# Substitutions in a nanobody designed against UPF0235 protein glr3835

The target is UPF0235 protein glr3835 from Gloeobacterales.

Target sequence: MRSPLPPMPDPEAFPPGAVSVDAGGITLTVWAQPRASCSEVVGWQQNAFKVRLAAPPVEGKANAECVALIAAFFGVPRRQVSLVQGQQGRHKKIRIEAPADLLLVALQKLS

Starting nanobody, numbered sequentially: QVQLVESGGGLVQPGRSLRLSCAASGYDISDSILAWYRQAPGKQRELVASILPAGITAYADSVKGRFTISRDNGKNTVYLQMNSLKPEDTAVYYCNVGFSTYWGQGTQVTVSS

Backbone model:
């Protein structure tokens, strides 16, 4: 018998507009800093979920690296992570298709 | 097909320890978020502990300081070390790979004086 997952952290526990939740996962607003010395998740910084990307911001390379970095960080298959907004900017909306309760708990731990 | 097999449960007295194991097959856990859930009779299943590929862990408030989640990628296995067990920890324990809807039968933990 399958029961509902435990209550999830309230999206309001995160900076405004940073996390939205639906039945299939979350959408995370990421602030991406390109041309860094290495690619890494920084975490919550100044009301934004920040990542650093080694790739330059050209020809979608930074976008692809951002998606790959988020997928690896949360341990979900790359195909379940996509860029849904912000192709041309540093503020990117990244959709993650995975159980929201696990994602939100992990995000909250990083603050 | 992903299969998750939990083991290590049992009947123990309060204050004792148990170590649960979850062997995964059909799926490589190395790059996945992993979790333990539990369900007591008449209660909803609750998240107990989780661990990211990078090793960041999170715990339910009710088990912090007493339970430790870990993984052994070489054995494709996730563990839950449960110390200072209380009657309130009595439940069936299930492991889960982060995005999987697959659940095994779980392993029963009963803490009774």
């Amino acid at each position: 018998m399958r029961s509902p997952l435990p209550p999830m952290p309230d999206p309001e526990a995160f900076p405004p507009g940073a996390v939205s939740v639906d039945a299939g996962g979350i959408t995370l607003t990421v602030w991406a800093q390109p041309r860094a010395s290495c690619s890494e998740v920084v975490g919550w910084q100044q009301n934004a979920f920040k990542v650093r990307l080694a790739a330059p911001p050209v020809e979608g390379k930074a976008n692809a690296e951002c998606v790959a970095l988020i997928a690896a960080f949360f341990g979900v298959p790359r195909r379940q992570v996509s860029l849904v907004q912000g192709q041309q900017g540093r503020h990117k909306k990244i959709r993650i298709e995975a159980p929201a309760d696990l994602l939100l708990v992990a995000l909250q731990k990083l603050s | 097909q992903v299969q998750l097999v939990e083991s290590g449960g049992g009947l123990v007295q309060p204050g004792r320890s148990l170590r649960l194991s979850c062997a995964a097959s059909g799926y490589d856990i190395s790059d996945s978020i992993l979790a333990w859930y539990r369900q007591a009779p008449g209660k909803q299943r609750e998240l107990v502990a989780s661990i990211l590929p990078a090793g960041i862990t999170a715990y339910a408030d009710s088990v912090k300081g007493r339970f430790t989640i870990s993984r052994d990628n070489g054995k494709n296995t996730v563990y839950l070390q449960m110390n200072s067990l209380k009657p309130e920890d009595t439940a069936v324990y299930y492991c889960n790979v982060g995005f999987s809807t697959y659940w095994g039968q779980g392993t029963q933990v009963t803490v009774s004086s």

All structures and changes in binding are computed, and none has been checked by experiment.

## Trial 1: D31L, G98W

The predicted binding outlook for D31L with G98W is negative. In the starting design, Asp31 in CDR1 grazes target Gly75 and Val76, and Gly98 in CDR3 grazes target Pro99 and Leu102. The variant cannot be placed reliably on the target. The indole may be too bulky, but neither substitution is tested alone.

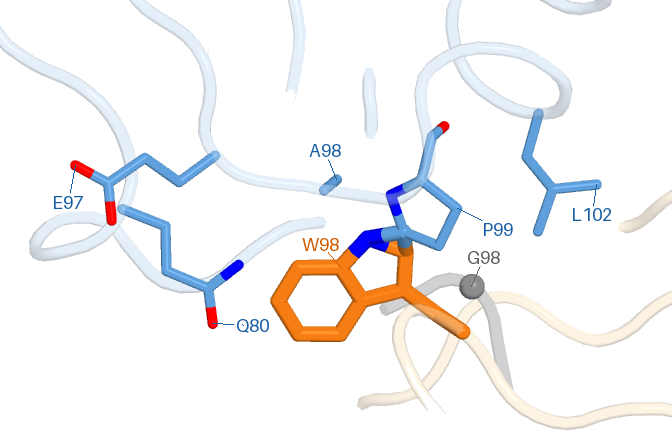
G98W near target Ala98, Pro99 and Leu102, with the old residue gray, the new one orange and the target blue. Each close-up shows one of several predicted models, with close polar atoms joined by dashes; the text follows the consensus of the predictions, so the two can differ.

## Trial 2: L52F, P53I, I56L

The L52F, P53I, I56L variant is predicted to be an impaired binder. In the incumbent's CDR2, Leu52 rests against target Phe73 and Ala106, Pro53 meets Phe74 and Gly75, and Ile56 is peripheral. The variant's binding geometry is uncertain. All three replacements are hydrophobic, so shape or the loss of proline's rigidity may matter.

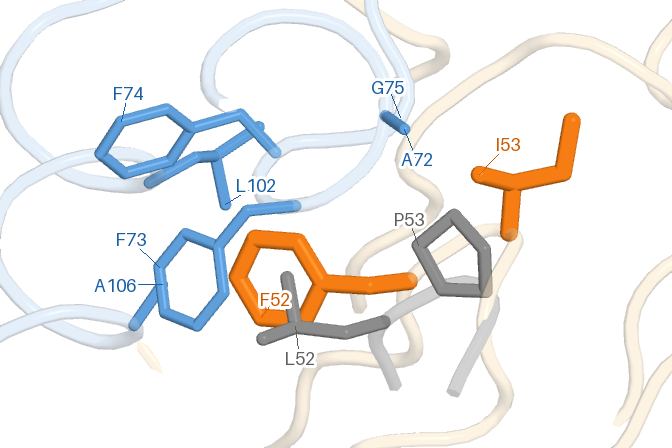
L52F and P53I near target Phe73, Phe74, Gly75 and Ala106.

## Trial 3: I33M, T57Y

With I33M and T57Y in place, the modelled binder plausibly binds better. In CDR1, Ile33 contacts target Leu102, whereas Met33 reaches both Leu102 and Phe74. Tyr57 in CDR2 loses threonine's faint contact with target Lys109. The binder shifts: its Leu52 trades target Phe73 for Val105 and Lys109, and its Pro53 leaves Gly75. Methionine's longer, flexible chain may suit this hydrophobic patch, although its effect is not isolated. The pair becomes the incumbent.

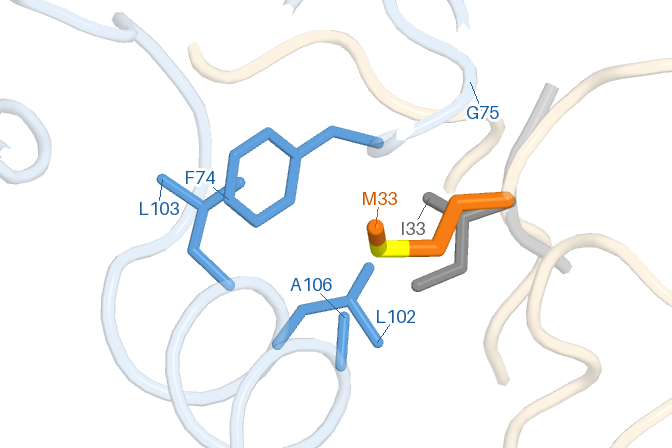
I33M near target Phe74 and Leu102.

## Trial 4: S100G

Swapping in S100G is expected to weaken binding. Serine and glycine at this CDR3 position both only brush target Pro99, though the binder shifts. The contacts do not explain the loss; added loop flexibility is one possibility.

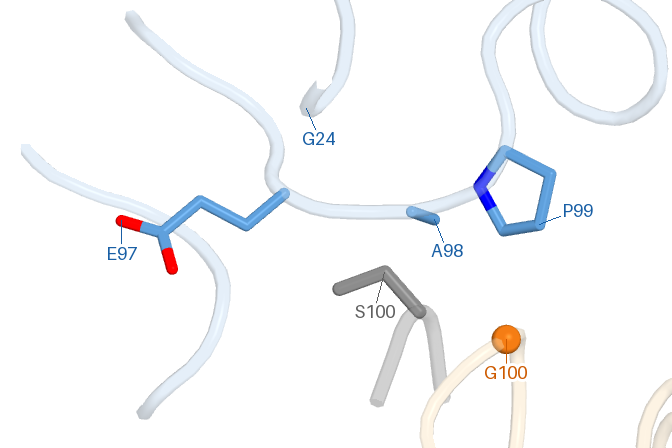
S100G near target Ala98 and Pro99.

## Trial 5: Y27M, S32H, M33L

The sequence containing Y27M, S32H and M33L is computed to bind more loosely. In the incumbent's CDR1, Tyr27 and Ser32 lightly touch target Pro77 and Gly75, respectively, while Met33 bridges Phe74 and Leu102. No dependable arrangement emerges for the variant. Branched leucine may lack methionine's reach, but the other substitutions could also contribute.

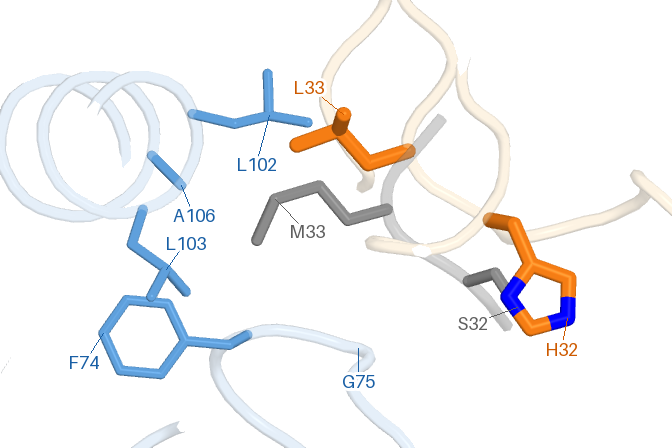
M33L and S32H near target Phe74, Gly75 and Leu102.

## Trial 6: S50R, F99W

The predicted outlook for S50R with F99W is strongly negative. Binder Ser50 in CDR2 skims target Leu102 and Val105, and Phe99 in CDR3 leans on target Pro77. The variant has no well-defined placement. Both substitutions add bulk, and arginine would bring a charge beside nonpolar side chains.

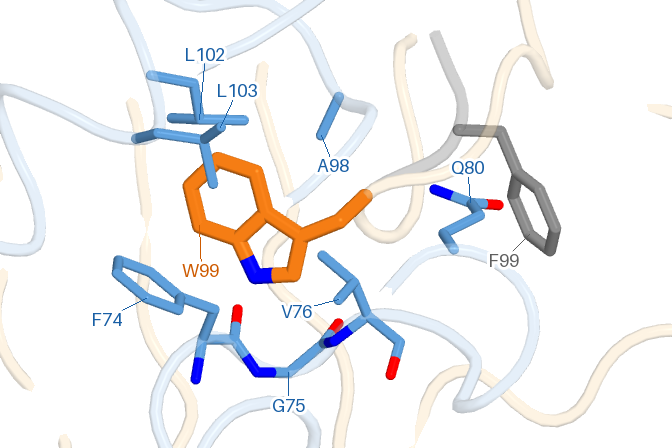
F99W overlaid on the incumbent's pose, near target Val76, Gln80 and Ala98.

## Trial 7: G98Y

For G98Y, the computed verdict is an impaired binder. Binder Gly98 lies at the edge of target Val76, Pro77 and Ala98, and with tyrosine the complex becomes uncertain. Together with trial 1, this suggests that a large aromatic ring fits poorly here.

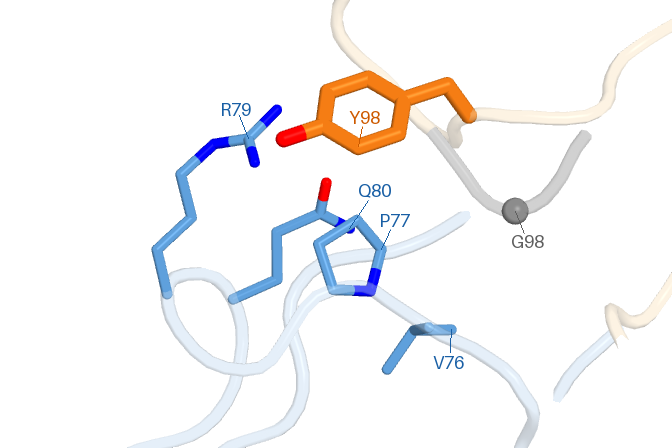
G98Y overlaid on the incumbent's pose, near target Val76, Pro77 and Gln80.

## Trial 8: Y27F, A35T, S100I

With Y27F, A35T and S100I in place, predicted binding is much worse. Binder Ala35 in CDR1 sits against target Leu102, while Tyr27 and Ser100 make marginal contacts with Pro77 and Pro99, respectively. The variant is not reliably positioned. Branching at position 35 or 100 could crowd the interface, but the cause is unresolved.

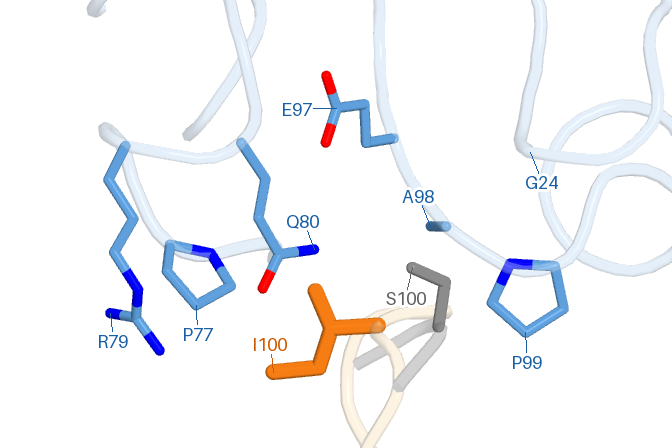
S100I overlaid on the incumbent's pose, near target Gly24, Ala98 and Pro99.

## Trial 9: M33R

Swapping in M33R is expected to leave a much weaker binder. Met33 lies against target Phe74 and Leu102, and the arginine variant finds no dependable fit. Arginine is also long and flexible, but burying its charge in this hydrophobic patch would probably be costly.

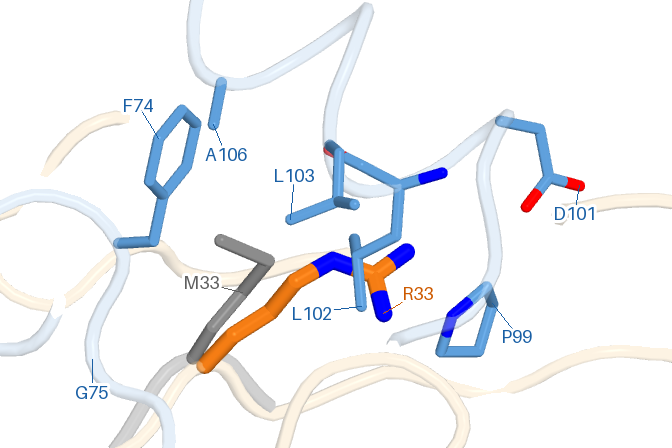
M33R overlaid on the incumbent's pose, near target Phe74, Asp101 and Leu102.

## Trial 10: A35I, G98H, S100H

The sequence containing A35I, G98H and S100H is predicted to bind far more loosely. It enlarges three small binder residues: Ala35 against target Leu102, Gly98 beside Val76 and Pro77, and Ser100 beside Pro99. Its placement is uncertain. Crowding is plausible, though no single substitution can be blamed.

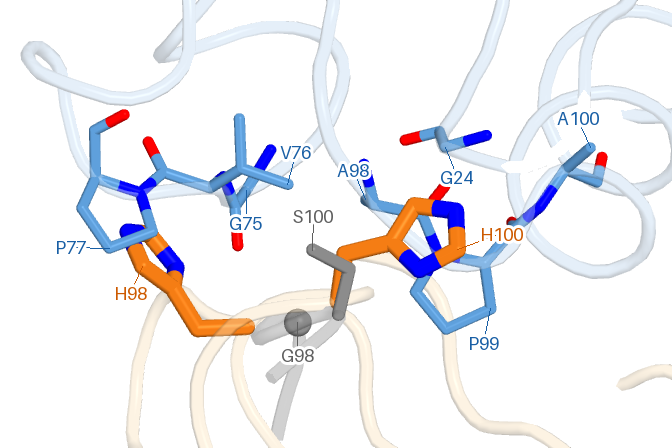
G98H and S100H overlaid on the incumbent's pose, near target Val76, Pro77 and Pro99.

## Trial 11: M33L, S100G

The modelled outlook for M33L with S100G is negative. Binder Met33 contacts target Phe74 and Leu102, Ser100 brushes Pro99, and the variant yields no trustworthy geometry. Because S100G alone is already unfavorable in this background, leucine's share is unclear.

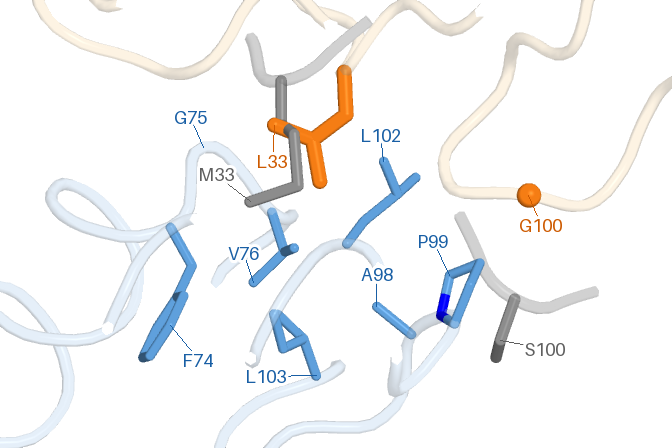
M33L and S100G near target Phe74, Pro99 and Leu102.

## Trial 12: G98N

The G98N variant is predicted to be an improved binder. Where glycine makes only glancing contacts, binder Asn98 hydrogen-bonds to the backbone of target Gly75, rests against Val76, and uses its own backbone to hydrogen-bond with Gln80. Binder Ser100 also gains contacts with target Gly24 and Pro99. A compact amide appears to satisfy the loop's polar groups without the bulk of a ring. G98N is carried forward.

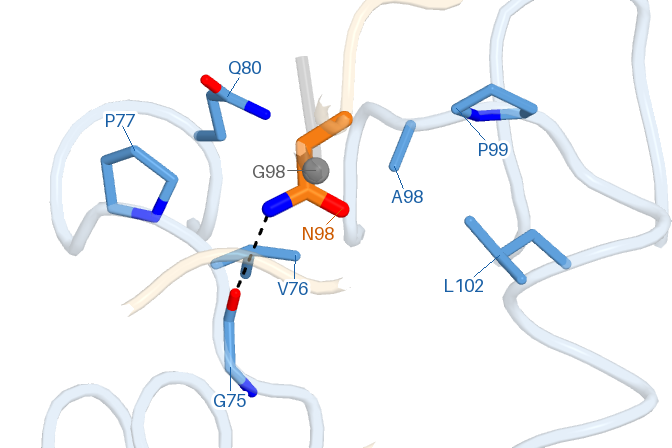
G98N near target Gly75, Val76 and Gln80.

## Trial 13: M33F, P53T, S100L

With M33F, P53T and S100L in place, computed binding is far worse. In the incumbent, Met33 contacts target Phe74 and Leu102 and shares a backbone hydrogen bond with Gly75. Binder Pro53 meets target Phe74 and Leu110, and Ser100 meets Gly24, Ala98 and Pro99. The variant has no reliable placement, perhaps because three fitted residues change shape at once.

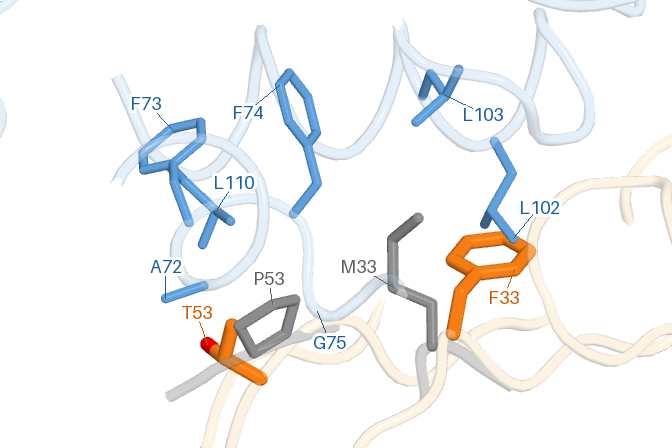
M33F and P53T overlaid on the incumbent's pose, near target Phe74, Leu102 and Leu110.

## Trial 14: S32T, S50R

Swapping in S32T and S50R is expected to weaken binding greatly. Binder Ser32 and Ser50 just reach target Gly75 and Leu102, respectively, and the variant's geometry is unresolved. The substitution shared with trial 6 casts suspicion on arginine beside Leu102, although S50R is not tested alone.

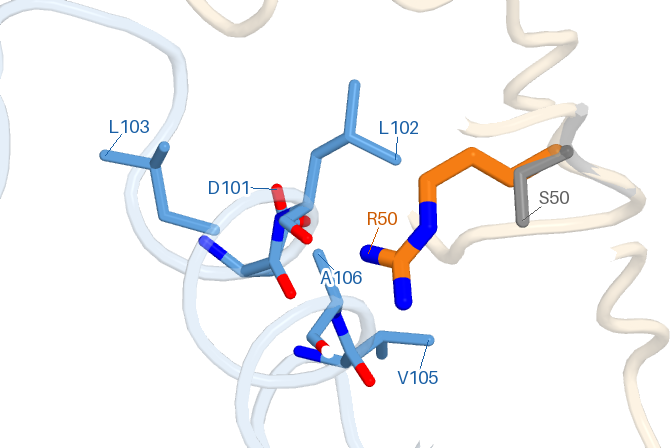
S50R overlaid on the incumbent's pose, near target Asp101, Leu102 and Val105.

## Trial 15: Y57A, F99A, S100G

The sequence containing Y57A, F99A and S100G is predicted to bind far more tightly. Binder Tyr57 has no persistent contact, whereas Ala57 grazes target Lys109. Binder Phe99 by now only skims target Gln80 and Pro99, whereas Ala99 sits against Val76. Gly100 gives up serine's packing and just brushes target Pro99 and Leu102.

The binder shifts. Its Met33 adds packing with target Gly75, its Leu52 moves from Ala106 and Lys109 to Phe73 and Phe74, and its Ala35 leaves Leu102. Removing bulk may allow a better overall seating. No substitution can take sole credit, and the contrast with trial 4 suggests that the effect of S100G may depend on its neighbors. All three enter the incumbent.

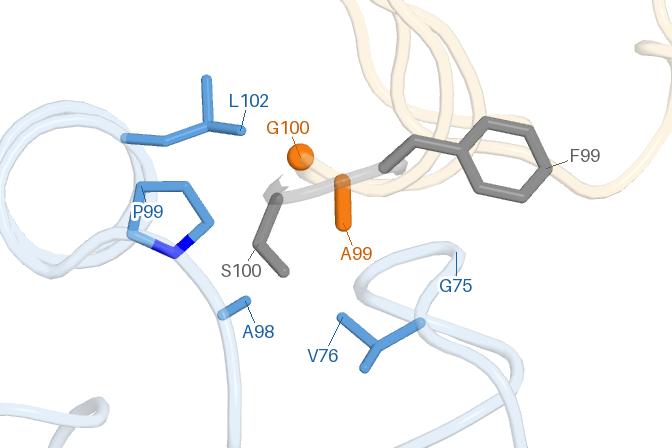
S100G and F99A near target Val76, Pro99 and Leu102, with the previous binder overlaid on the new pose.

## Trial 16: I56F, G100D

The predicted outlook for I56F with G100D is strongly negative. Binder Phe56 keeps isoleucine's contact with target Leu110 and adds Phe73, while Asp100 presses more closely on Pro99. Framework Leu47 gains target Asp101, but binder Ala58 loses Lys109. The contacts do not readily explain the loss. A carboxylate against nonpolar Pro99 may be costly to desolvate.

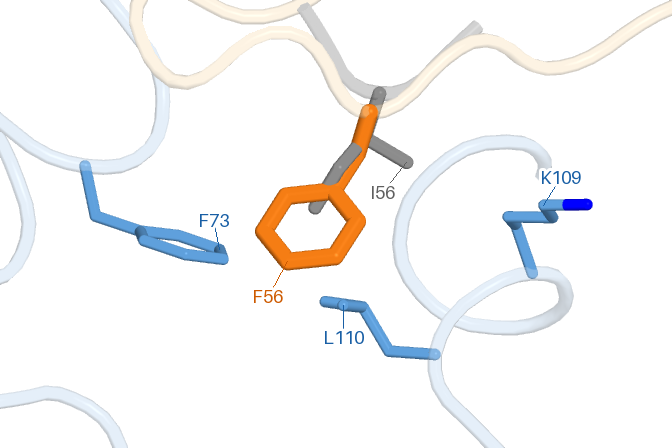
I56F near target Phe73, Lys109 and Leu110.

## Trial 17: A99M

For A99M, the computed verdict is a greatly impaired binder. Binder Ala99 contacts only target Val76, while methionine also reaches Ala98, Pro99, Leu102 and Leu103. However, binder Met33 loses its packing with target Gly75, and framework Tyr37 loses its packing with Asp101. The larger side chain may gain local contacts by disturbing the fit elsewhere.

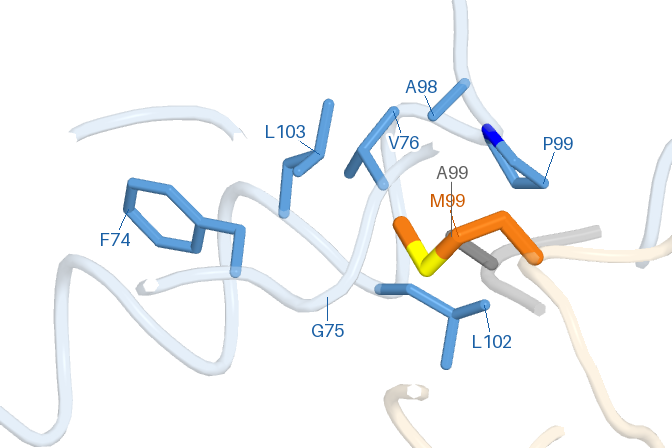
A99M near target Val76, Ala98, Pro99, Leu102 and Leu103.

## Final design and target preferences

The best design comes from trial 15. It carries I33M, T57A, G98N, F99A and S100G, has a confidently modelled interface, and is predicted to bind far better than the start.

Final sequence: QVQLVESGGGLVQPGRSLRLSCAASGYDISDSMLAWYRQAPGKQRELVASILPAGIAAYADSVKGRFTISRDNGKNTVYLQMNSLKPEDTAVYYCNVNAGTYWGQGTQVTVSS

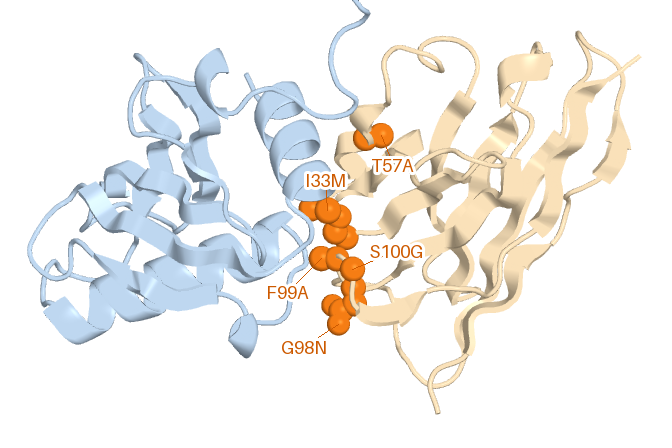
The final complex, with the target pale blue, the binder pale orange and side chains differing from the start as orange spheres.

The predictions favor hydrophobic coverage of the target's two helical patches. Flexible binder Met33 bridges Phe74 and Leu102 and forms a backbone hydrogen bond with Gly75. Binder Leu52 and Pro53 cover target Phe73 to Gly75, Ile56 meets Leu110, and Ala58 meets Val105 and Lys109. In the framework, Leu47 covers target Leu102 and Val105, and Tyr37 hydrogen-bonds to Asp101.

In CDR3, the predictions favor compact residues: Asn98 against target Pro77, Ala99 against Val76 and, in this combination, Gly100. The hydrogen bonds that Asn98 makes in trial 12 are not evident in the final model. Disfavored are a large ring at binder position 98, a long side chain at 99, and arginine at 33 and probably 50. Additional contacts alone do not imply better predicted binding.